# Mutations in a minibinder against a Sphingobium SnoaL-like protein

The starting design was an 80-residue helical minibinder, modelled with its second and fourth helices lying across the strands of a SnoaL-like protein from an unclassified Sphingobium. All structures and all judgements of binding were computed rather than measured.

Target sequence: MNQTTSELASFQNMLAEKYTLHCKCFEERNAEPLFHHFFSPDALWTGQGYPERRGEQELRPFFEEVTANYLVSCRSMMTFVNDDQGWDYVYYPVQPRNSLEKPWIFHVLFCWTKKSGEWKVNATMSYMIEADQ

Starting design: SEEEKKEIKKRAKEPKEEIKKAKNDKRELRDLYMKYFADVLETGDTEDIKEFIEAIKEAKDKDSEVFKIMYNVAKSLLDA

Folding the sequences together gives this model.
């Protein structure tokens, strides 16, 4: 056991702030804050059935597209932190804008690293749980 | 019709998802391990976690970044 109750609570408070920022980017159709405050410059984004995307150059066009077309929310299911490393497994419904469809349900593993006093995602793995109605 | 409306909405999403897919042997193997990993995370069963860790140690791509991430998270589950 490498985490304390206080360390975990502090990490979870940080996660709540980051997920608010993340979801707001989708709400506002603006991916820019993701690349200043959410993703590390060399972040890996991958998902079951999808190619890997590495770093801001590959992530930016993807997130510019998805923030324009979707809304998301984040609910932590399972969290671990140890010093400057952590991860969070997240219930991540994705709703197309102005659509009557059920949201696409993803589970997303966010891997976090603290550098120079700021936590950023250095890797993600996403899994589609429900495809469509 | 209700069915036509559902199909139109489904089609509007599918091209983006399908364009993102690229098949090759490494990616298919990665995807199989990623699915196995997600199942293990969801159950949290100690024996399943141990079996996954042993399987990933034997994986051809065990030293890749994605496989190392899965390994490290699985080890964290045993420590929690």
């Amino acid at each position: 056991m490498n985490q304390t109750t206080s360390e975990l609570a502090s990490f979870q408070n940080m996660l709540a702030e980051k997920y608010t920022l993340h979801c707001k980017c989708f709400e506002e159709r603006n991916a820019e804050p993701l690349f200043h405050h959410f993703f590390s410059p060399d972040a890996l984004w991958t998902g079951q059935g999808y190619p890997e995307r590495r770093g801001e150059q590959e992530l930016r066009p993807f997130f510019e597209e998805v923030t324009a077309n979707y809304l998301v929310s984040c609910r932590s299911m399972m969290t671990f932190v140890n010093d400057d490393q952590g991860w969070d497994y997240v219930y991540y419904p994705v709703q197309p804008r102005n659509s009557l469809e059920k949201p696409w349900i993803f589970h997303v593993l966010f891997c976090w690293t603290k550098k120079s006093g700021e936590w950023k995602v250095n890797a993600t793995m996403s899994y589609m749980i429900e495809a469509d109605q | 019709s209700e069915e036509e409306k559902k199909e139109i909405k489904k089609r509007a999403k599918e091209p983006k998802e399908e364009i993102k897919k690229a098949k090759n042997d490494k990616r298919e193997l990665r995807d199989l391990y990623m699915k196995y990993f997600a199942d293990v995370l969801e159950t949290g069963d100690t024996e399943d976690i141990k079996e996954f860790i042993e399987a990933i140690k034997e994986a051809k791509d065990k030293d890749s970044e994605v496989f190392k991430i899965m390994y490290n998270v699985a080890k964290s589950l045993l420590d929690a």

On binder helix 2, Met34, Phe37, Ala38 and Leu41 covered a largely hydrophobic patch that included target Tyr89, Leu109, Met125 and Tyr127. Polar contacts flanked them, from binder Arg27, Arg30 and Asp31 at one end and Glu42 at the other. Helix 4 set Val66, Ile69 and Met70 against target Met125, and Val73, Ser76 and Leu77 against target Trp87. Each trial was compared with the baseline, the best design up to that point.

1. Serine in place of Glu17, with asparagine in place of Phe37, was flagged for a large predicted loss of affinity. Binder Phe37 had rested on target Leu109 and Met125, whereas Glu17 had no lasting contact. The variant could not be placed reliably, but putting a small polar amide over that hydrophobic patch was the likelier cause. Neither mutation was kept.

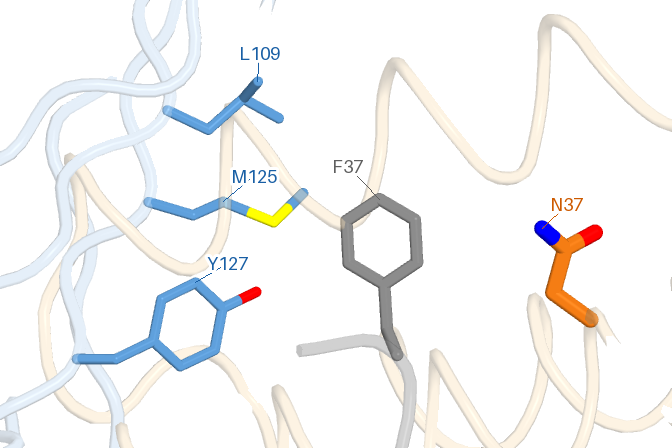
Asparagine (orange) in place of Phe37 (gray), overlaid on the earlier pose, with target Leu109, Met125 and Tyr127 in blue. Each close-up shows one of several predicted models, with close polar atoms joined by dashes; only those that persist from model to model count as bonds in the text.

2. The binding call for isoleucine in place of Val66 and threonine in place of Ile69 was a large predicted loss. Both original residues had touched target Met125. Ile66 added target Leu44 and Thr46, but Thr69 only grazed Cys111, Ala123 and Met125, and binder Arg30 lost its hydrogen bond to target Thr46. The shorter, polar threonine may have left the surface poorly filled, although the effects were not separated. The starting design remained the baseline.

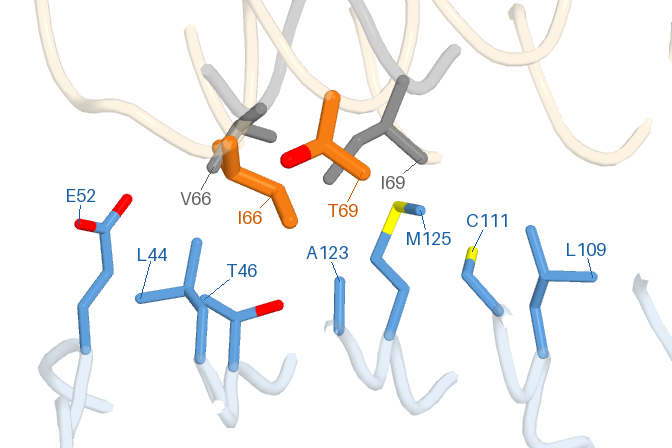
Isoleucine in place of Val66 and threonine in place of Ile69, with target Leu44, Thr46, Cys111, Ala123 and Met125.

3. Threonine in place of Asp31 and tyrosine in place of Glu42 were predicted to make a far poorer binder than the baseline. Asp31 had touched target Gln48 and hydrogen-bonded to the Gly49 backbone, while Glu42 had hydrogen-bonded to target Tyr89 and His107. No dependable pose emerged, and the pair was dropped. Removing both carboxylates plausibly disturbed the polar contacts at both ends of helix 2.

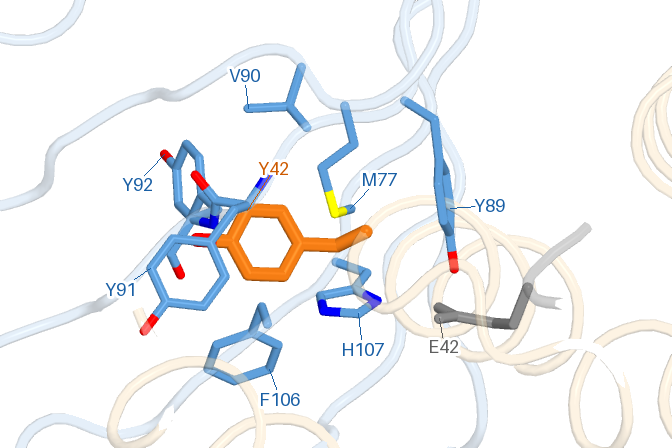
Tyrosine in place of Glu42, overlaid on the earlier pose, with target residues including Tyr89 and His107.

4. With lysine in place of Glu54, the binder's predicted affinity climbed. Neither side chain at this helix 3 position held any contact with the target. Elsewhere, binder Ser76 gained a hydrogen bond to target Trp87, and binder Phe37 lost touch with target Met125. These shifts did not clearly explain why reversing the charge helped. Lys54 was carried forward.

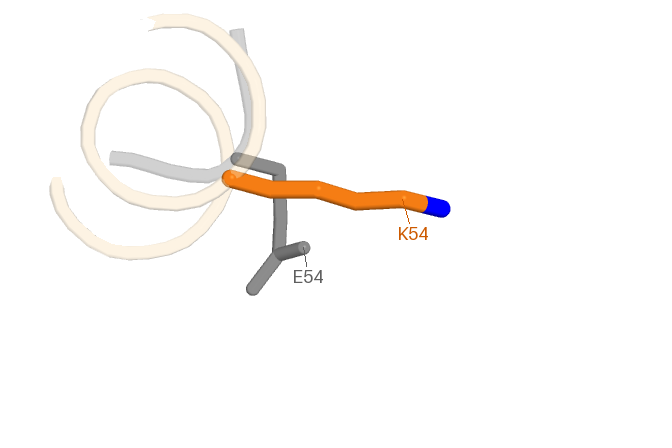
Lysine in place of binder Glu54, with no target residue near enough to draw.

5. The variant with isoleucine in place of Val66 and methionine in place of Ala80 was computed to bind better than the baseline. Val66 had touched target Glu52 and Met125, and the larger isoleucine reached Leu44 and Thr46 as well. At the binder's C terminus, alanine had met only target Phe80, whereas methionine lay against Met78, Phe80 and Trp87. Binder Phe37 also regained target Met125. Both mutations probably buried more nonpolar surface, though neither could be credited alone, and both entered the baseline.

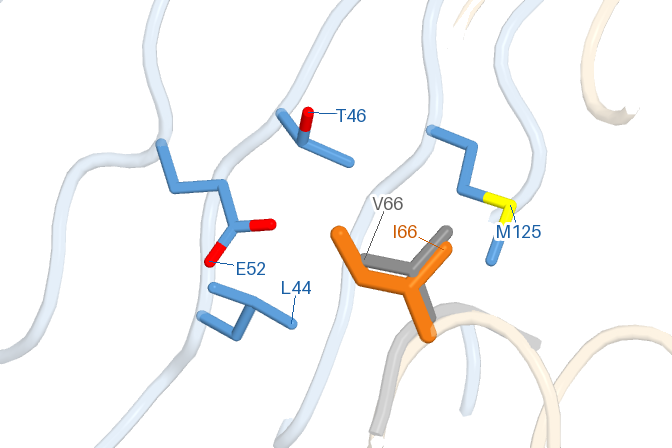
Isoleucine in place of Val66, with target Leu44, Thr46, Glu52 and Met125.

6. Isoleucine in place of Arg27 was flagged as making little difference to predicted affinity. On helix 2, the arginine had hydrogen-bonded to the backbone of target Gly49 and leaned on Tyr50. Isoleucine kept neither contact, while binder Leu41 picked up target Trp87. The arginine's contacts at this edge therefore seemed dispensable. The baseline was unchanged.

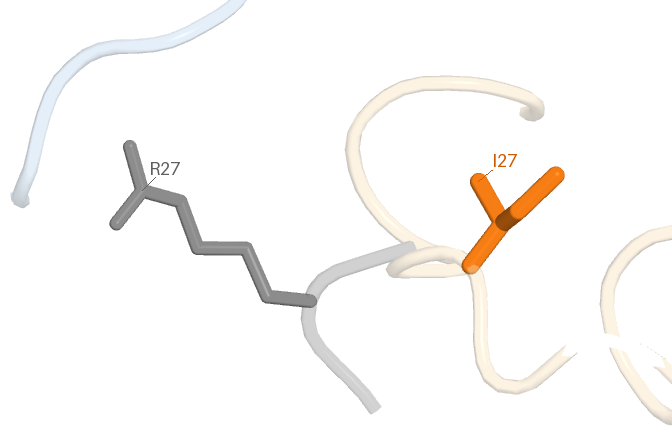
Isoleucine in place of Arg27, with the old binder overlaid on the new pose and no target residue near enough to draw.

7. For isoleucine in place of Glu4 and leucine in place of Ala38, the computed binding call was a loss. Position 4, on helix 1, stayed out of contact. Ala38 had sat against target Tyr127, and leucine added Tyr89, but binder Met34 lost both its packing and its backbone hydrogen bond with Tyr127. Binder Met80 also left target Met78. The extra bulk may have displaced a close-fitting stretch of helix 2, and the pair was not kept.

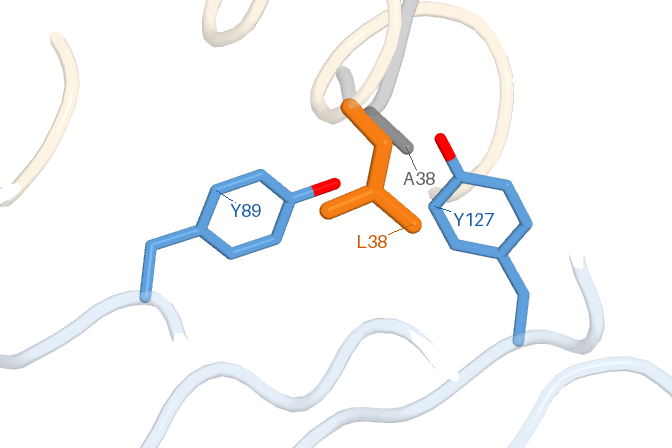
Leucine in place of Ala38, with target Tyr89 and Tyr127.

8. Lysine in place of Asp48 gave a binder expected to be on par with the baseline. This helix 3 position had no persistent target contact before or after, and the only addition was binder Leu41 touching target Trp87. Added positive charge on helix 3 was apparently no general route to improvement. The mutation was left out.

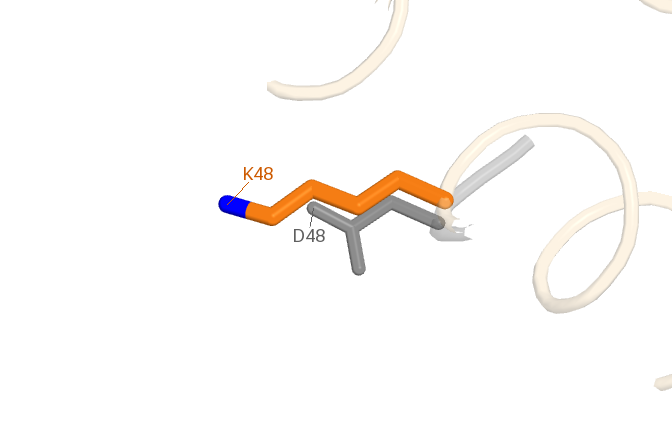
Lysine in place of binder Asp48, with no target residue near enough to draw.

9. With valine in place of Ile69 and phenylalanine in place of Val73, modelled affinity fell steeply. These helix 4 residues had rested on target Met125 and Trp87, respectively. The variant's placement was too uncertain for its contacts to be read. Shortening one side chain while enlarging another a turn away could have spoiled the fit of the helix against the sheet. Both were discarded.

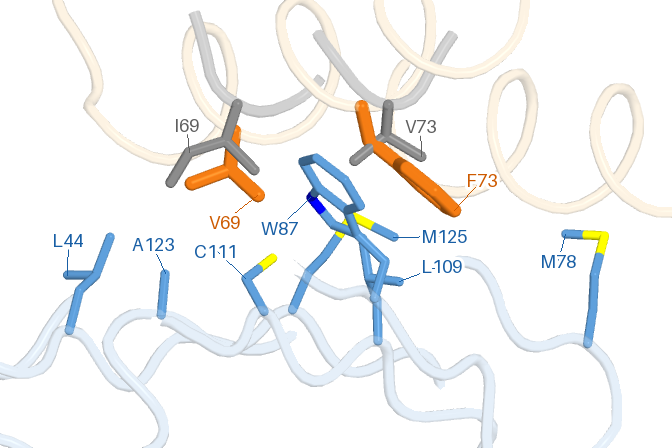
Valine in place of Ile69 and phenylalanine in place of Val73, with target residues including Trp87, Leu109 and Met125.

10. Predicted binding of the variant with isoleucine in place of both Met34 and Leu41 was judged about equivalent to the baseline. Met34 had contacted target Gly47, Met125 and Tyr127, whereas Ile34 touched Gln48 and Met125. Ile41 kept target Tyr89 and added Trp87. Binder Lys35 now met target Tyr127, although binder Ile69 lost Met125. The hydrophobic replacements seemed to redistribute the packing without improving it, and the baseline stood.

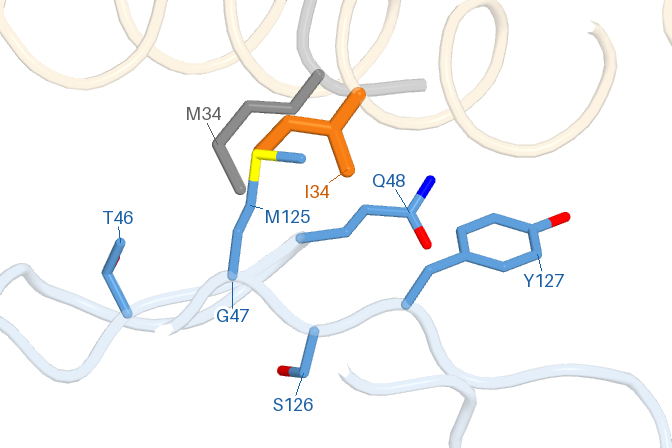
Isoleucine in place of Met34, with target residues including Gly47, Gln48, Met125 and Tyr127.

11. Isoleucine in place of Glu4, on its own, was flagged as roughly neutral for predicted affinity. Neither residue engaged the target, and the mutation was not adopted. Its neutrality pointed to leucine at binder position 38 as the likely source of the loss in trial 7.

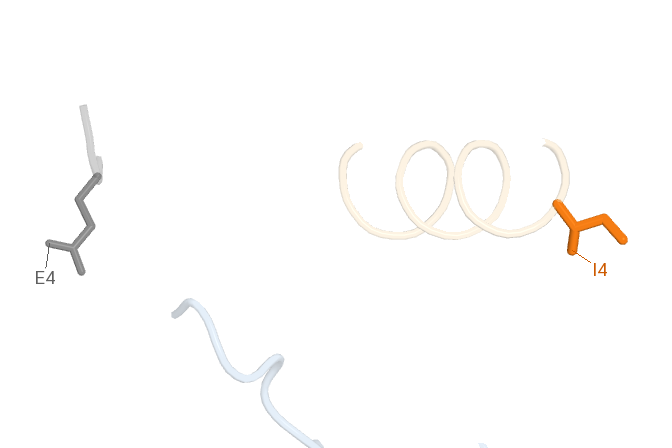
Isoleucine in place of Glu4, with the old binder overlaid on the new pose and no target residue near enough to draw.

12. The binding call for phenylalanine in place of Val73 and methionine in place of Leu77 was a large computed loss. Both original residues had lain against target Trp87. Phe73 added target Phe80 and Leu109, and Met77 moved to target Met78 and Phe80. However, binder Ile66 lost target Leu44 and Glu52, and binder Met34 lost its backbone hydrogen bond to target Tyr127. Together with trial 9, this suggested that a ring at position 73 was too bulky, though it was never tried alone. The pair was dropped.

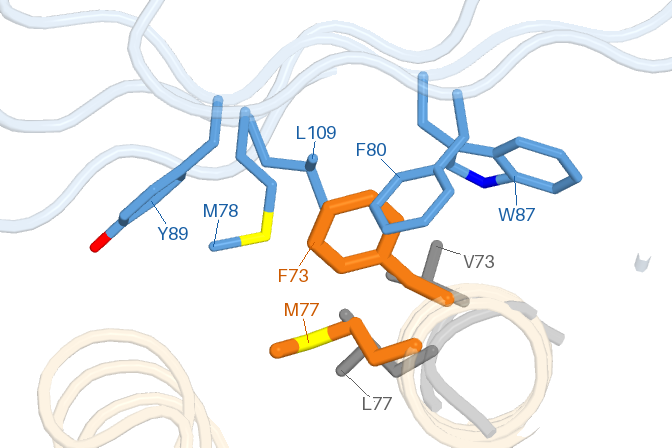
Phenylalanine in place of Val73 and methionine in place of Leu77, with target Met78, Phe80, Trp87, Tyr89 and Leu109.

13. Tyrosine in place of Arg30 and valine in place of Glu65 were expected to make a poorer binder than the baseline. Arg30 had formed a salt bridge with target Glu52 and hydrogen bonds to Thr46 and the backbones of Gly47 and Tyr50; tyrosine held none of these. Glu65, on helix 4, had paired with target Arg54 and rested on Leu44, while valine merely brushed Leu44. Losing two complementary charges probably mattered, in unknown shares, and neither mutation was retained.

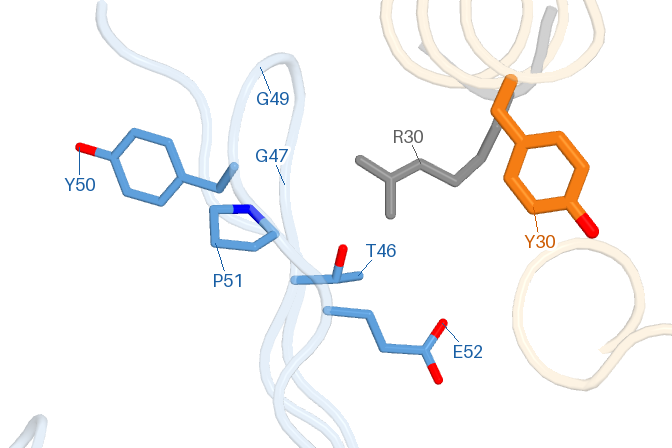
Tyrosine in place of Arg30, with target residues including Thr46, Gly47, Tyr50 and Glu52.

14. With phenylalanine in place of Leu41 and glutamate in place of Ser76, predicted affinity dropped sharply. Leu41 had touched target Tyr89, and Ser76 had touched target Phe80 and hydrogen-bonded to Trp87. Neither replacement kept a stable contact. The binder shifted, separating its Met34 from target Tyr127 and breaking its Arg30 hydrogen bond to target Thr46. Either a larger ring or a charge beside the aromatic patch could have unseated it. The baseline stayed.

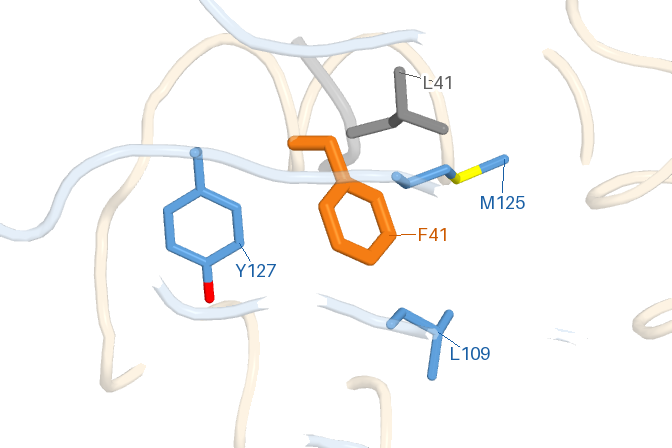
Phenylalanine in place of Leu41, with the old binder overlaid on the new pose and target Leu109, Met125 and Tyr127 drawn.

15. The variant with lysine in place of Leu41 and leucine in place of Met80 was computed to bind far worse than the baseline. Leu41 had met target Tyr89, and Met80 had spanned target Met78, Phe80 and Trp87. No trustworthy pose was available to explain the result. A charge on the hydrophobic face of helix 2 seemed the harsher change, but leucine's shorter reach might also have contributed. Neither was kept.

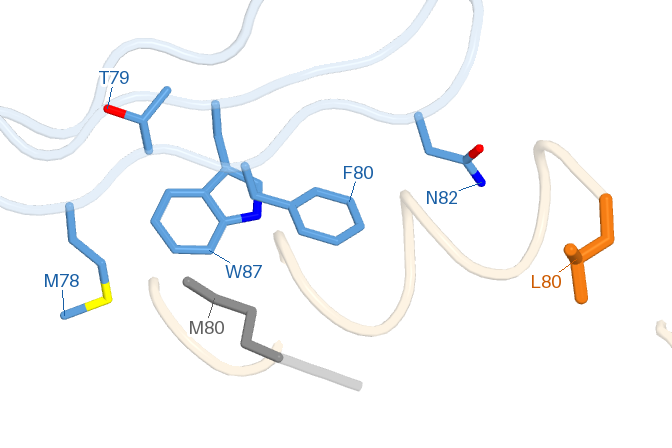
Leucine in place of binder Met80, overlaid on the earlier pose, with target residues including Met78, Phe80 and Trp87.

16. Tryptophan in place of Arg27, with aspartate in place of Glu42, was flagged as leaving predicted affinity about the same. Trp27 gave up the hydrogen bond to target Gly49 but lay against Tyr50 and Pro51. Asp42 preserved the hydrogen bonds to target Tyr89 and His107, suggesting that a shorter carboxylate could serve. Binder Met34 lost target Tyr127, while binder Leu77 gained target Met78. The baseline was retained.

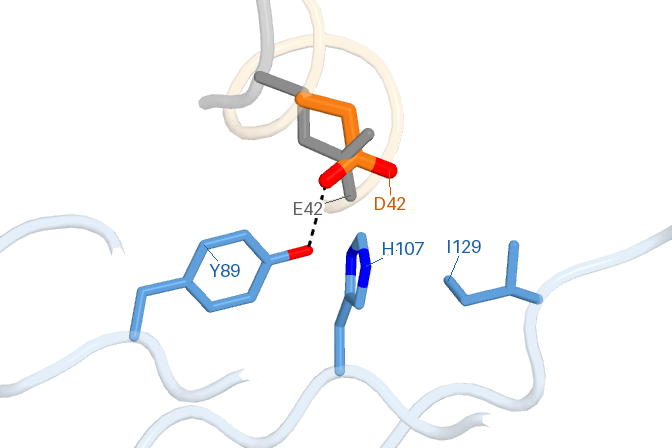
Aspartate in place of Glu42, with target Tyr89, His107 and Ile129.

The best design came from trial 5 and was predicted to bind far better than the start. It carried lysine in place of Glu54, isoleucine in place of Val66 and methionine in place of Ala80.

Final design: SEEEKKEIKKRAKEPKEEIKKAKNDKRELRDLYMKYFADVLETGDTEDIKEFIKAIKEAKDKDSEIFKIMYNVAKSLLDM

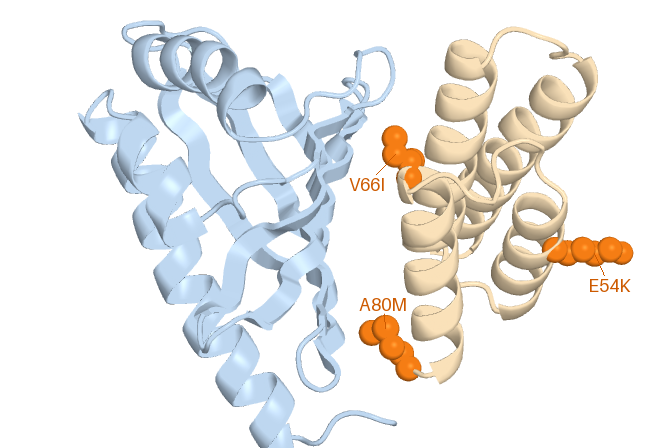
The final complex, with the target pale blue, the binder pale orange and the side chains that differ from the start as orange spheres.

The predictions favored a closely fitted hydrophobic face over target Leu109, Met125, Tyr127 and Tyr89. On binder helix 2, that meant phenylalanine at 37, a small residue at 38, methionine or isoleucine at 34, and leucine or isoleucine at 41. On helix 4 and the terminus, they favored isoleucine at 66 and 69, compact Val73 and Ser76 beside target Trp87, and a flexible methionine at 80 reaching target Met78 and Phe80.

Around that face, they favored binder Arg30 opposite target Glu52, binder Glu65 opposite target Arg54, and a carboxylate at 42 for target Tyr89 and His107. Binder position 27 was permissive, and Lys54 helped for reasons the contacts left unclear. The changes to avoid, inferred mostly from paired mutations, were polar or charged residues at 37, 41 and 69, glutamate at 76, and extra bulk at 38, 41 and 73, where any new contacts came with losses elsewhere.